Biochemist: The target is a DUF1330 domain-containing protein from Rhodobacterales, possibly a single domain of it: MAVTVLALTTLHPGGDAALQTYLDVVGPLMESAGARLVSRHAVARVLAGDGPARYVSLVSYPSEAAVREVFESPAYLALSSVKAAAFSHYEVSLLDRMV

The starting binder is a nanobody, numbered sequentially rather than by an antibody scheme: QVQLQESGGGLVMTGGSLRLSCAVSGRTSTLNVMAWFRQAPGKEREFVSGMRWNSGSSYSADSVKDRFTISRDKTKNTVYLQMNSLKPEDTAVYYCAAERLPMDLSLIEANDLMYWGQGTQVTVSS

Predicted structure:
């Protein structure tokens, strides 16, 4: 059963090289796992609270197992310093349907 | 780190043809999707045609699918839009865009693409 992953990200100013390194690894992992970017939105204005991040992205995966193929992979787990250099805010969550 | 520059726009008569080019530079080895969008005066950018960089499979909007063809030359890092049987309603600024993450070509929207060129003007006169 297809599942949705939420990504909340803000890019570091000057972190473009690190972002490209991150995408060099994550792009092929996502493609191999059957992931598809569904939508991407920039936060236009925070209406209440602190705001989630600069960008909100929804990604479809064909199964929870496919999500684990990416996020539990050795290649992904090795990206911690690259992620810290690329993103000032980085949160990724598996979403569940409420009904 | 991915930069896009369009060229090939200009003035053309109804029924004519143009080929647009989009030169891709920087980190091109991990591109996934390339697309053309267009924006007529006073309108939102609209999807024209898109393709997977590696496989070459493509998808075009219904309004142009019989007349426009997207293609690429991987050795030149260039994406093309061949526009045939041009009509006045094709008048717009045409933009090349790119994304490194996989996506469904039939669902591409402008907000989904991370990299954009500056645009090239196409004017179709009667």
């Amino acid at each position: 059963m297809a599942v949705t992953v939420l990504a909340l990200t803000t890019l570091h100013p000057g972190g473009d090289a690190a972002l490209q390194t991150y995408l060099d690894v994550v792009g092929p992992l996502m493609e191999s796992a059957g992931a598809r970017l569904v939508s991407r939105h920039a936060v236009a204005r925070v209406l209440a609270g602190d705001g989630p991040a600069r960008y909100v992205s929804l990604v479809s995966y064909p199964s929870e197992a496919a999500v684990r193929e990416v996020f539990e992979s050795p290649a992904y787990l090795a990206l911690s310093s690259v992620k810290a250099a690329a993103f000032s805010h980085y949160e990724v969550s598996l979403l569940d349907r409420m009904v | 780190q991915v930069q896009l520059q369009e060229s090939g726009g200009g003035l053309v008569m109804t029924g004519g043809s143009l080929r647009l080019s989009c030169a891709v530079s920087g980190r091109t080895s991990t591109l996934n999707v390339m697309a053309w969008f267009r924006q007529a005066p006073g309108k939102e950018r609209e999807f024209v045609s898109g393709m997977r960089w590696n496989s070459g499979s493509s998808y075009s909007a219904d309004s142009v699918k019989d007349r426009f063809t997207i293609s690429r030359d991987k050795t030149k890092n260039t994406v093309y839009l061949q526009m045939n049987s041009l009509k006045p309603e094709d008048t717009a600024v045409y933009y090349c865009a790119a994304e490194r993450l996989p996506m469904d070509l039939s669902l591409i929207e402008a907000n989904d693409l991370m990299y954009w060129g500056q645009g090239t003007q196409v004017t179709v006169s009667s």

What does the site look like?

Structural biologist: It spans a helical surface, including the target's Q20, L23, D24, M30 and E31, and a strand from R36 to H41. The nanobody's CDR1 meets the helical side, while CDR3 reaches both. All structures and outcomes here are computed, so the effects are plausible but untested.

Biochemist: The first candidate carries M103Q and L113E. Do they improve or worsen predicted binding?

Structural biologist: They worsen it greatly, leaving no reliable pose. In the parent, meaning the best design so far, these CDR3 residues only graze the target, M103 at R36 and L37, and L113 at R40. Such light contacts don't explain the loss.

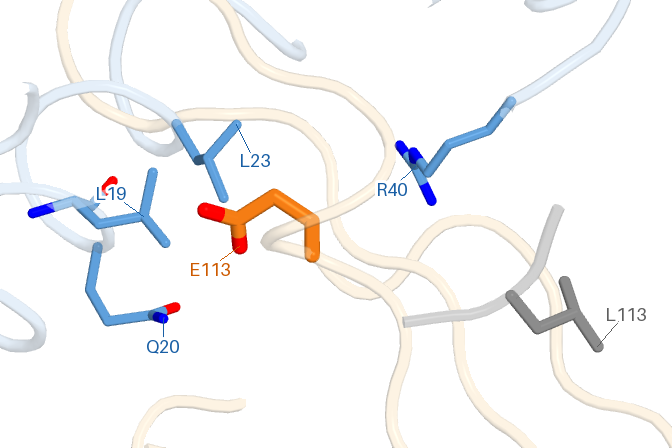
L113E is overlaid on the parent's pose near the target's L23 and R40, with the old side chain gray, the new one orange and target residues blue. Each close-up shows one of several predicted models, with close polar atoms joined by dashes; only those that persist from model to model count as bonds in the text.

Biochemist: Should R100L with P102L be considered a gain-of-binding variant?

Structural biologist: No, predicted binding falls steeply. In CDR3, R100 hydrogen-bonds to the target's Q20, rests against L23 and forms a salt bridge with D24. P102 lies against the target's M30 and E31 and pairs backbones with L37. Leucines offer neither arginine's polar group nor proline's rigidity, and either loss could matter.

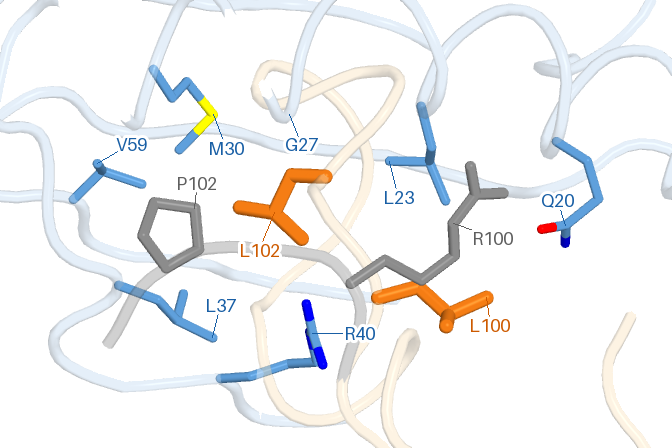
R100L and P102L are overlaid on the parent's pose near the target's Q20, L23, M30 and L37.

Biochemist: In the model, do D112L and Y115M tighten or loosen the complex?

Structural biologist: They loosen it so much that the nanobody can't be placed with confidence. Both sit late in CDR3, where D112 hydrogen-bonds to the target's R40 backbone and Y115 to Q20. The greasy replacements are poor hydrogen-bond partners, though their effects can't be separated.

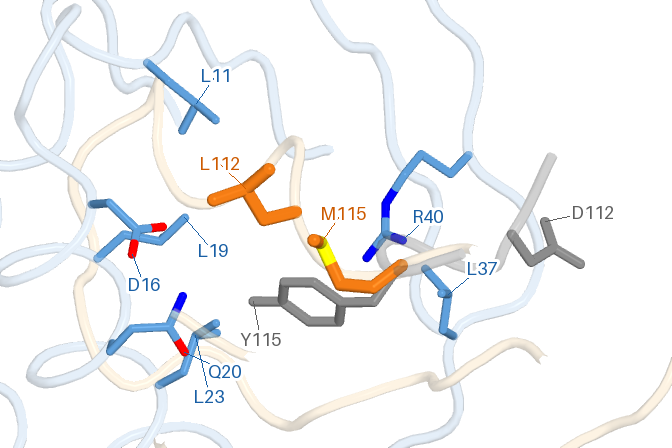
D112L and Y115M are overlaid on the parent's pose near the target's Q20, L37 and R40.

Biochemist: Is N32H, in CDR1, expected to help or hurt binding?

Structural biologist: It should hurt badly. The parent's N32 hydrogen-bonds to the target's E31, while this candidate has no dependable pose. Histidine can donate hydrogen bonds too, so asparagine's size and geometry may be what count.

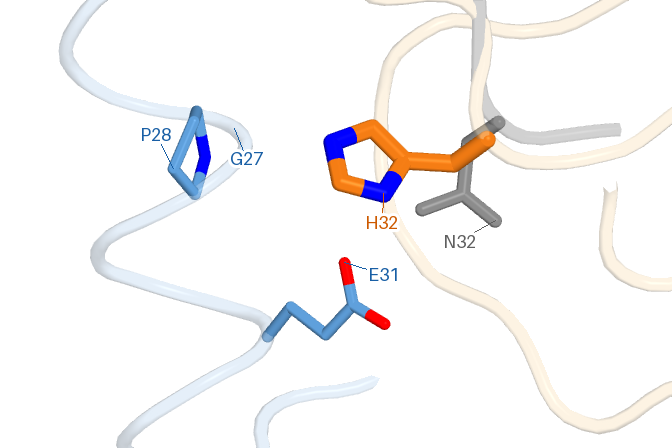
N32H is shown with the target's G27, P28 and E31.

Biochemist: Does M114D gain binding?

Structural biologist: No, the prediction is a large loss, with no settled pose. M114, in CDR3, lies against the target's R40. An acid seems a natural partner for arginine, but the short aspartate probably can't replace methionine's packing.

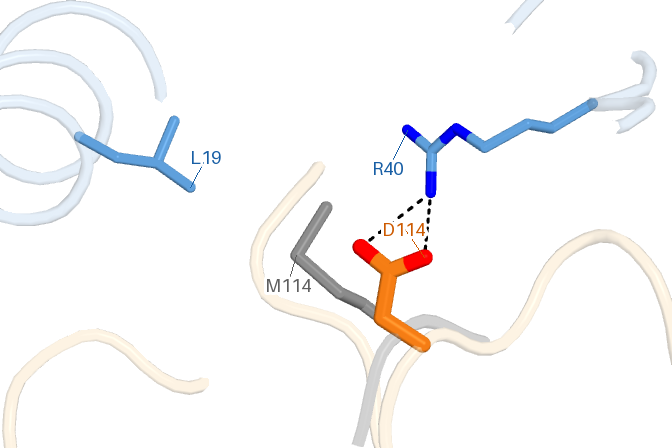
M114D is shown with the target's L19 and R40.

Biochemist: Does L101T tighten or loosen the modelled complex?

Structural biologist: It loosens it drastically. The parent's L101, in CDR3, nestles against the target's L23 and M30. Threonine is shorter, more polar and branched near the backbone, so it probably suits that hydrophobic patch poorly.

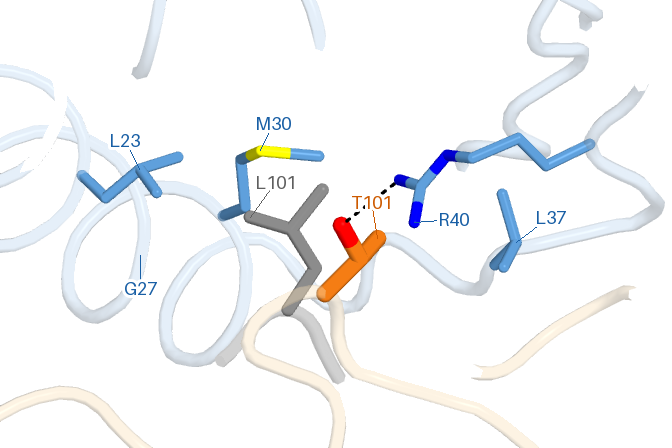
L101T is shown with the target's L23, M30 and L37.

Biochemist: Do N32T and R100L improve or worsen predicted binding?

Structural biologist: They make it much worse, and the docking becomes uncertain. Threonine may be too short to reach the target's E31 as asparagine does, and leucine can't reproduce arginine's bonds to the target's Q20 and D24. Either could be responsible.

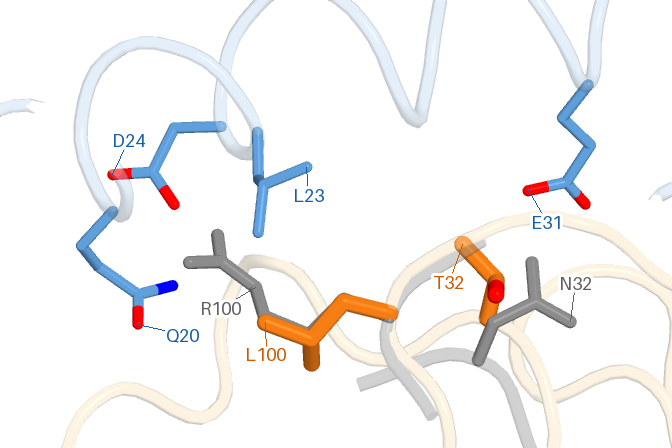
N32T and R100L are shown with the target's Q20, L23, D24 and E31.

Biochemist: Would L101I with Y115F count as a gain in binding?

Structural biologist: No, it is a heavy predicted loss, without a trustworthy pose. Isoleucine keeps leucine's greasiness but changes the shape offered to the target's L23 and M30. Phenylalanine lacks the hydroxyl that lets Y115 bond to the target's Q20. Even these conservative swaps aren't tolerated together.

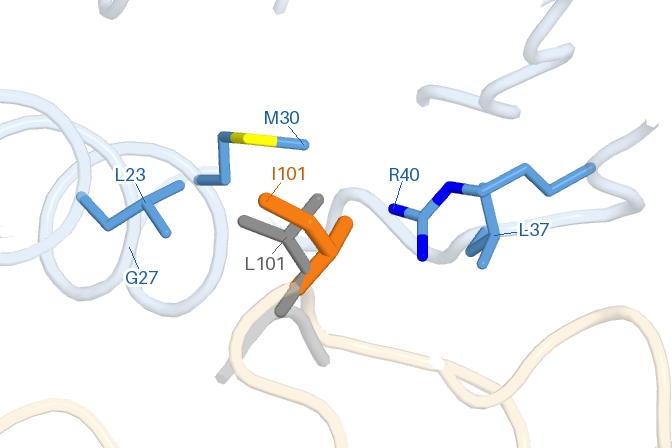
L101I is shown with the target's L23, M30 and L37.

Biochemist: Is the modelled complex tighter or looser with P102D and N111I?

Structural biologist: Far looser, with no clear placement. Aspartate gives up proline's ring beside the target's M30 and could repel its E31. N111, also in CDR3, only brushes the target's R40 in this parent, but isoleucine may contribute to the loss too.

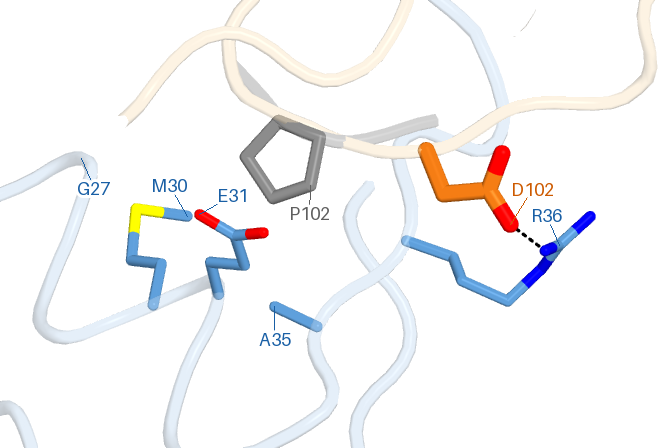
P102D is shown with the target's M30, E31 and R36.

Biochemist: Are L107E and D112Q expected to improve or worsen binding?

Structural biologist: They improve it, and this candidate becomes the parent. CDR3 position 107 has no lasting target contact before or after. Q112 keeps the main-chain hydrogen bond to the target's R40 and gives up aspartate's other bond there, but now hydrogen-bonds to the backbone of L37 and V38 and rests on V38. The binder's E99 and M103 also settle against the target's L37. Glutamine's longer, hydrogen-donating side chain plausibly suits this strand, although L107E may share the credit.

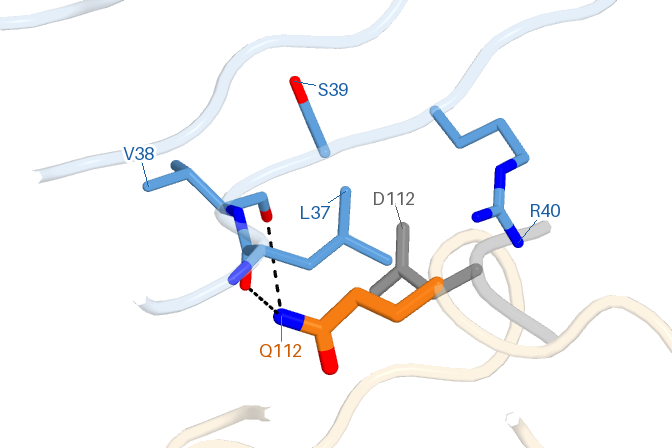
D112Q is shown with the target's L37, V38, S39 and R40.

Biochemist: Is R100W with Q112D a gain-of-binding variant?

Structural biologist: No, it loses predicted binding. Tryptophan spreads over the target's L23, V26, G27 and M30 but abandons arginine's bonds to Q20 and D24. Aspartate gives up glutamine's bonds to the target's L37 and V38 backbone. The binder's P102 also leaves the target's M30, and M114 leaves R40. New packing, including T30 on the target's L23 and L101 on L37, apparently doesn't compensate.

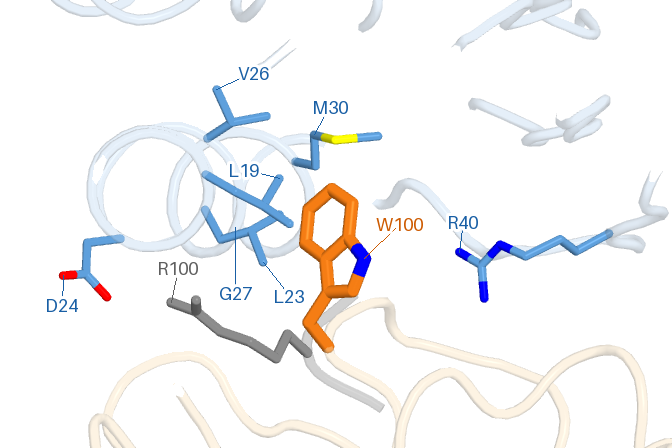
R100W is shown with the target's L23, V26, G27 and M30.

Biochemist: In the model, does L113Q alone tighten or loosen the complex?

Structural biologist: It loosens it severely, leaving the pose undetermined. L113 hardly meets the target's R40, so direct contacts don't account for this. Since the earlier candidate with glutamate here also fares badly, leucine may be supporting CDR3's own shape.

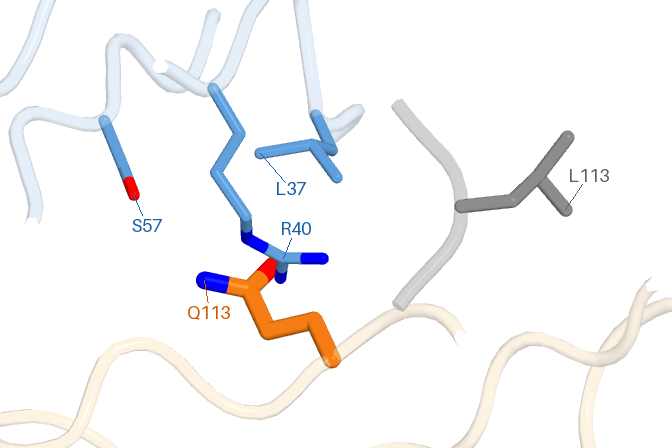
L113Q is overlaid on the parent's pose near the target's L37, R40 and S57.

Biochemist: Do R100M and D104Y raise or lower predicted binding?

Structural biologist: They lower it. Methionine keeps contact with the target's L23 but loses Q20 and D24. In CDR3, Y104 leans on the target's R36, which aspartate only skims. The binder's S29 gains a hydrogen bond to the target's D24, while Q1 loses one to D16. The polar bonds missing at 100 may outweigh the additions.

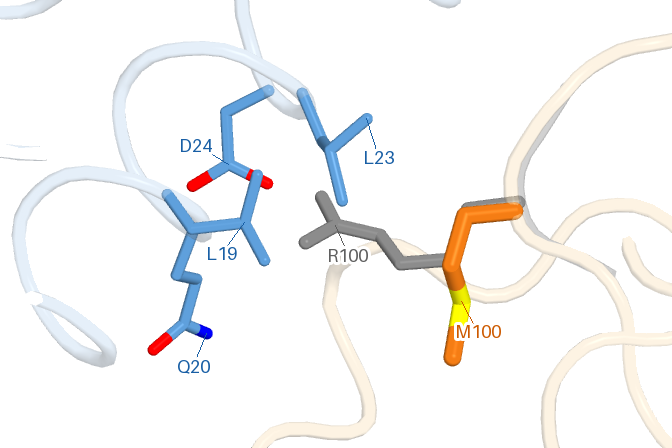
R100M is shown with the target's Q20, L23 and D24.

Biochemist: Does pairing R100P with L101V gain binding?

Structural biologist: No, the computed loss is large, and no convincing pose emerges. Proline can't supply arginine's bonds to the target's Q20 and D24 and may distort the loop. Valine, like threonine and isoleucine, branches near the backbone, which may spoil the fit to the target's L23 and M30.

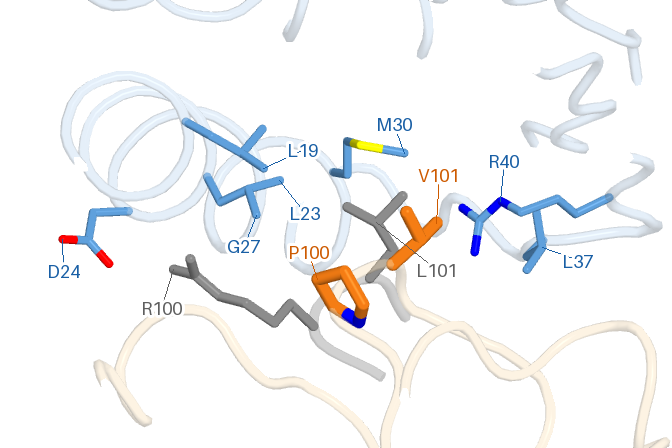
R100P and L101V are shown with the target's L23, D24, M30 and L37.

Biochemist: Does P102S tighten or loosen the modelled complex?

Structural biologist: It loosens it sharply, and here the mutation stands alone. Proline's ring probably both covers the target's M30 and E31 and shapes the backbone for pairing with L37. Serine, leucine and aspartate all lack that constraint.

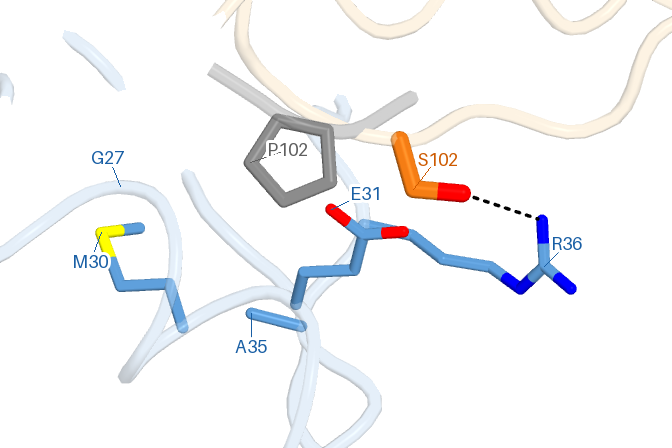
P102S is shown with the target's M30, E31 and R36.

Biochemist: Does R100Y improve or worsen predicted binding?

Structural biologist: It improves it, and is carried forward. Tyrosine still hydrogen-bonds to the target's Q20 and lies against Q20 and L23. The bond to Q20's backbone and the D24 salt bridge disappear, as does the binder Q1's bond to the target's D16. So the positive charge is dispensable. A flat ring that also engages Q20 may be the advantage, since neither tryptophan nor methionine keeps that contact.

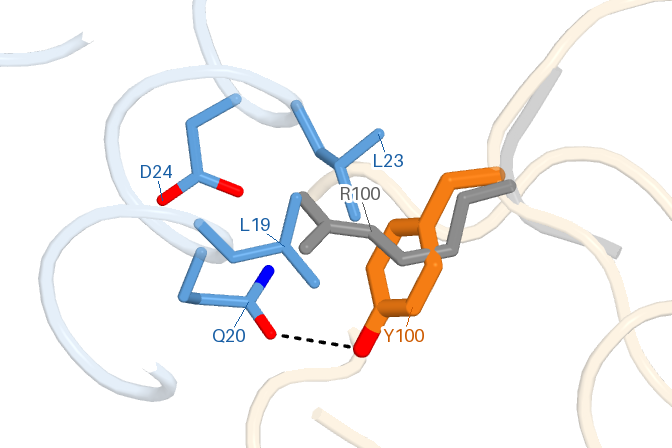
R100Y is shown with the target's Q20, L23 and D24.

Biochemist: Should N54S with M103I be considered a gain-of-binding variant?

Structural biologist: Yes, it gains predicted binding and becomes the parent. Position 54, in CDR2, makes no persistent target contact either way. I103 only grazes the target's R36 and L37, whereas methionine sits firmly against L37. The contacts don't explain the gain, and neither mutation can claim it alone.

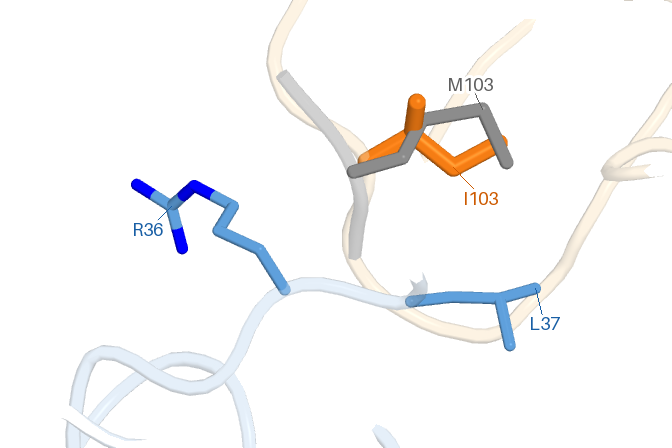
M103I is shown with the target's R36 and L37.

Biochemist: Do T30S and M114S tighten or loosen the modelled complex?

Structural biologist: They loosen it. In CDR1, S30 keeps threonine's hydrogen bond and packing with the target's D24. S114 hydrogen-bonds to the target's R40 but forfeits methionine's packing on R40 and Y55, and the binder's Q112 loses its main-chain bond to R40. That points to position 114, consistent with M114D, though T30S can't be excluded.

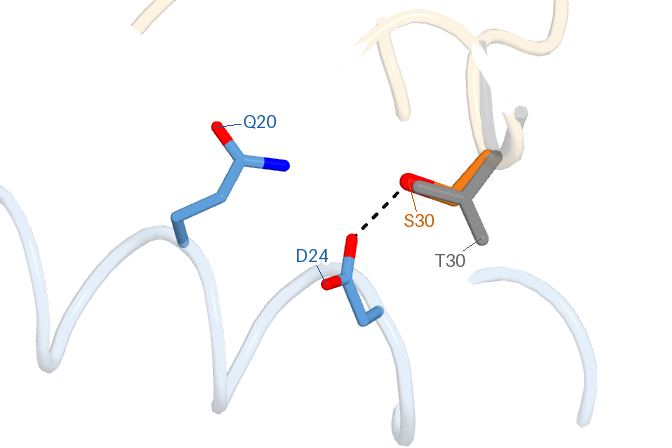
T30S is shown with the target's Q20 and D24.

Biochemist: Are Y100R and I103M expected to improve or worsen binding?

Structural biologist: They worsen it. Arginine regains the target's D24 and the Q20 backbone, though it lacks tyrosine's packing on Q20, and methionine returns to the target's L37. The result agrees with the earlier gain from R100Y, and shows that restoring a salt bridge needn't make a better design.

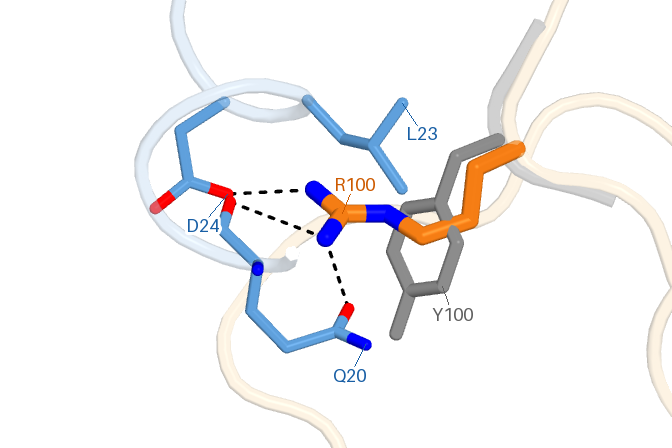
Y100R is shown with the target's Q20, L23 and D24.

Biochemist: Which design comes out best overall?

Structural biologist: The one carrying N54S, R100Y, M103I, L107E and D112Q, which has a confident pose and is predicted to bind far better than the start: QVQLQESGGGLVMTGGSLRLSCAVSGRTSTLNVMAWFRQAPGKEREFVSGMRWSSGSSYSADSVKDRFTISRDKTKNTVYLQMNSLKPEDTAVYYCAAEYLPIDLSEIEANQLMYWGQGTQVTVSS

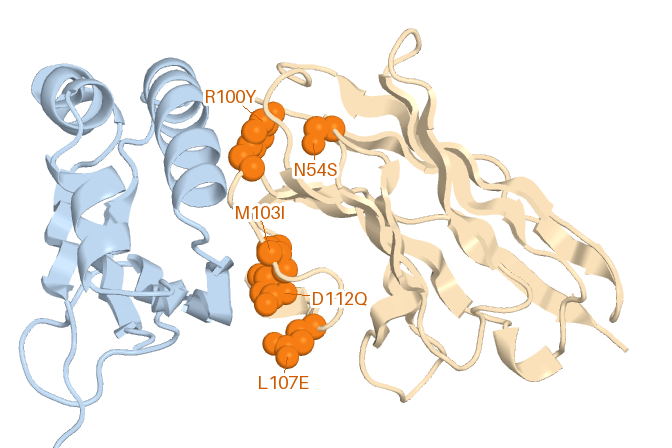
The final complex shows the target in pale blue and the binder in pale orange, with side chains that differ from the start as orange spheres.

Biochemist: So what does this target want from a binder?

Structural biologist: On the helical side, the predictions favor tyrosine at 100 against the target's Q20 and L23, leucine at 101 on L23 and M30, and proline at 102, pairing backbones with L37. CDR1 supplies polar partners, with R27 and T30 meeting the target's D24 and N32 meeting E31.

Along the strand, they favor glutamine at 112, bonding to the target's backbone, and methionine at 114, covering R40 and Y55. In the best design, E99 also forms a salt bridge with the target's R40, while N111 pairs backbones with R40 and hydrogen-bonds to H41. S54, I103 and E107 are retained, but their individual worth is unresolved.

The predictions argue against replacing N32 or P102, branching near the backbone at 101, and putting polar residues at 113 or small polar ones at 114. At 100, side chains that give up the target's Q20 fare poorly, although each is seen only alongside another mutation.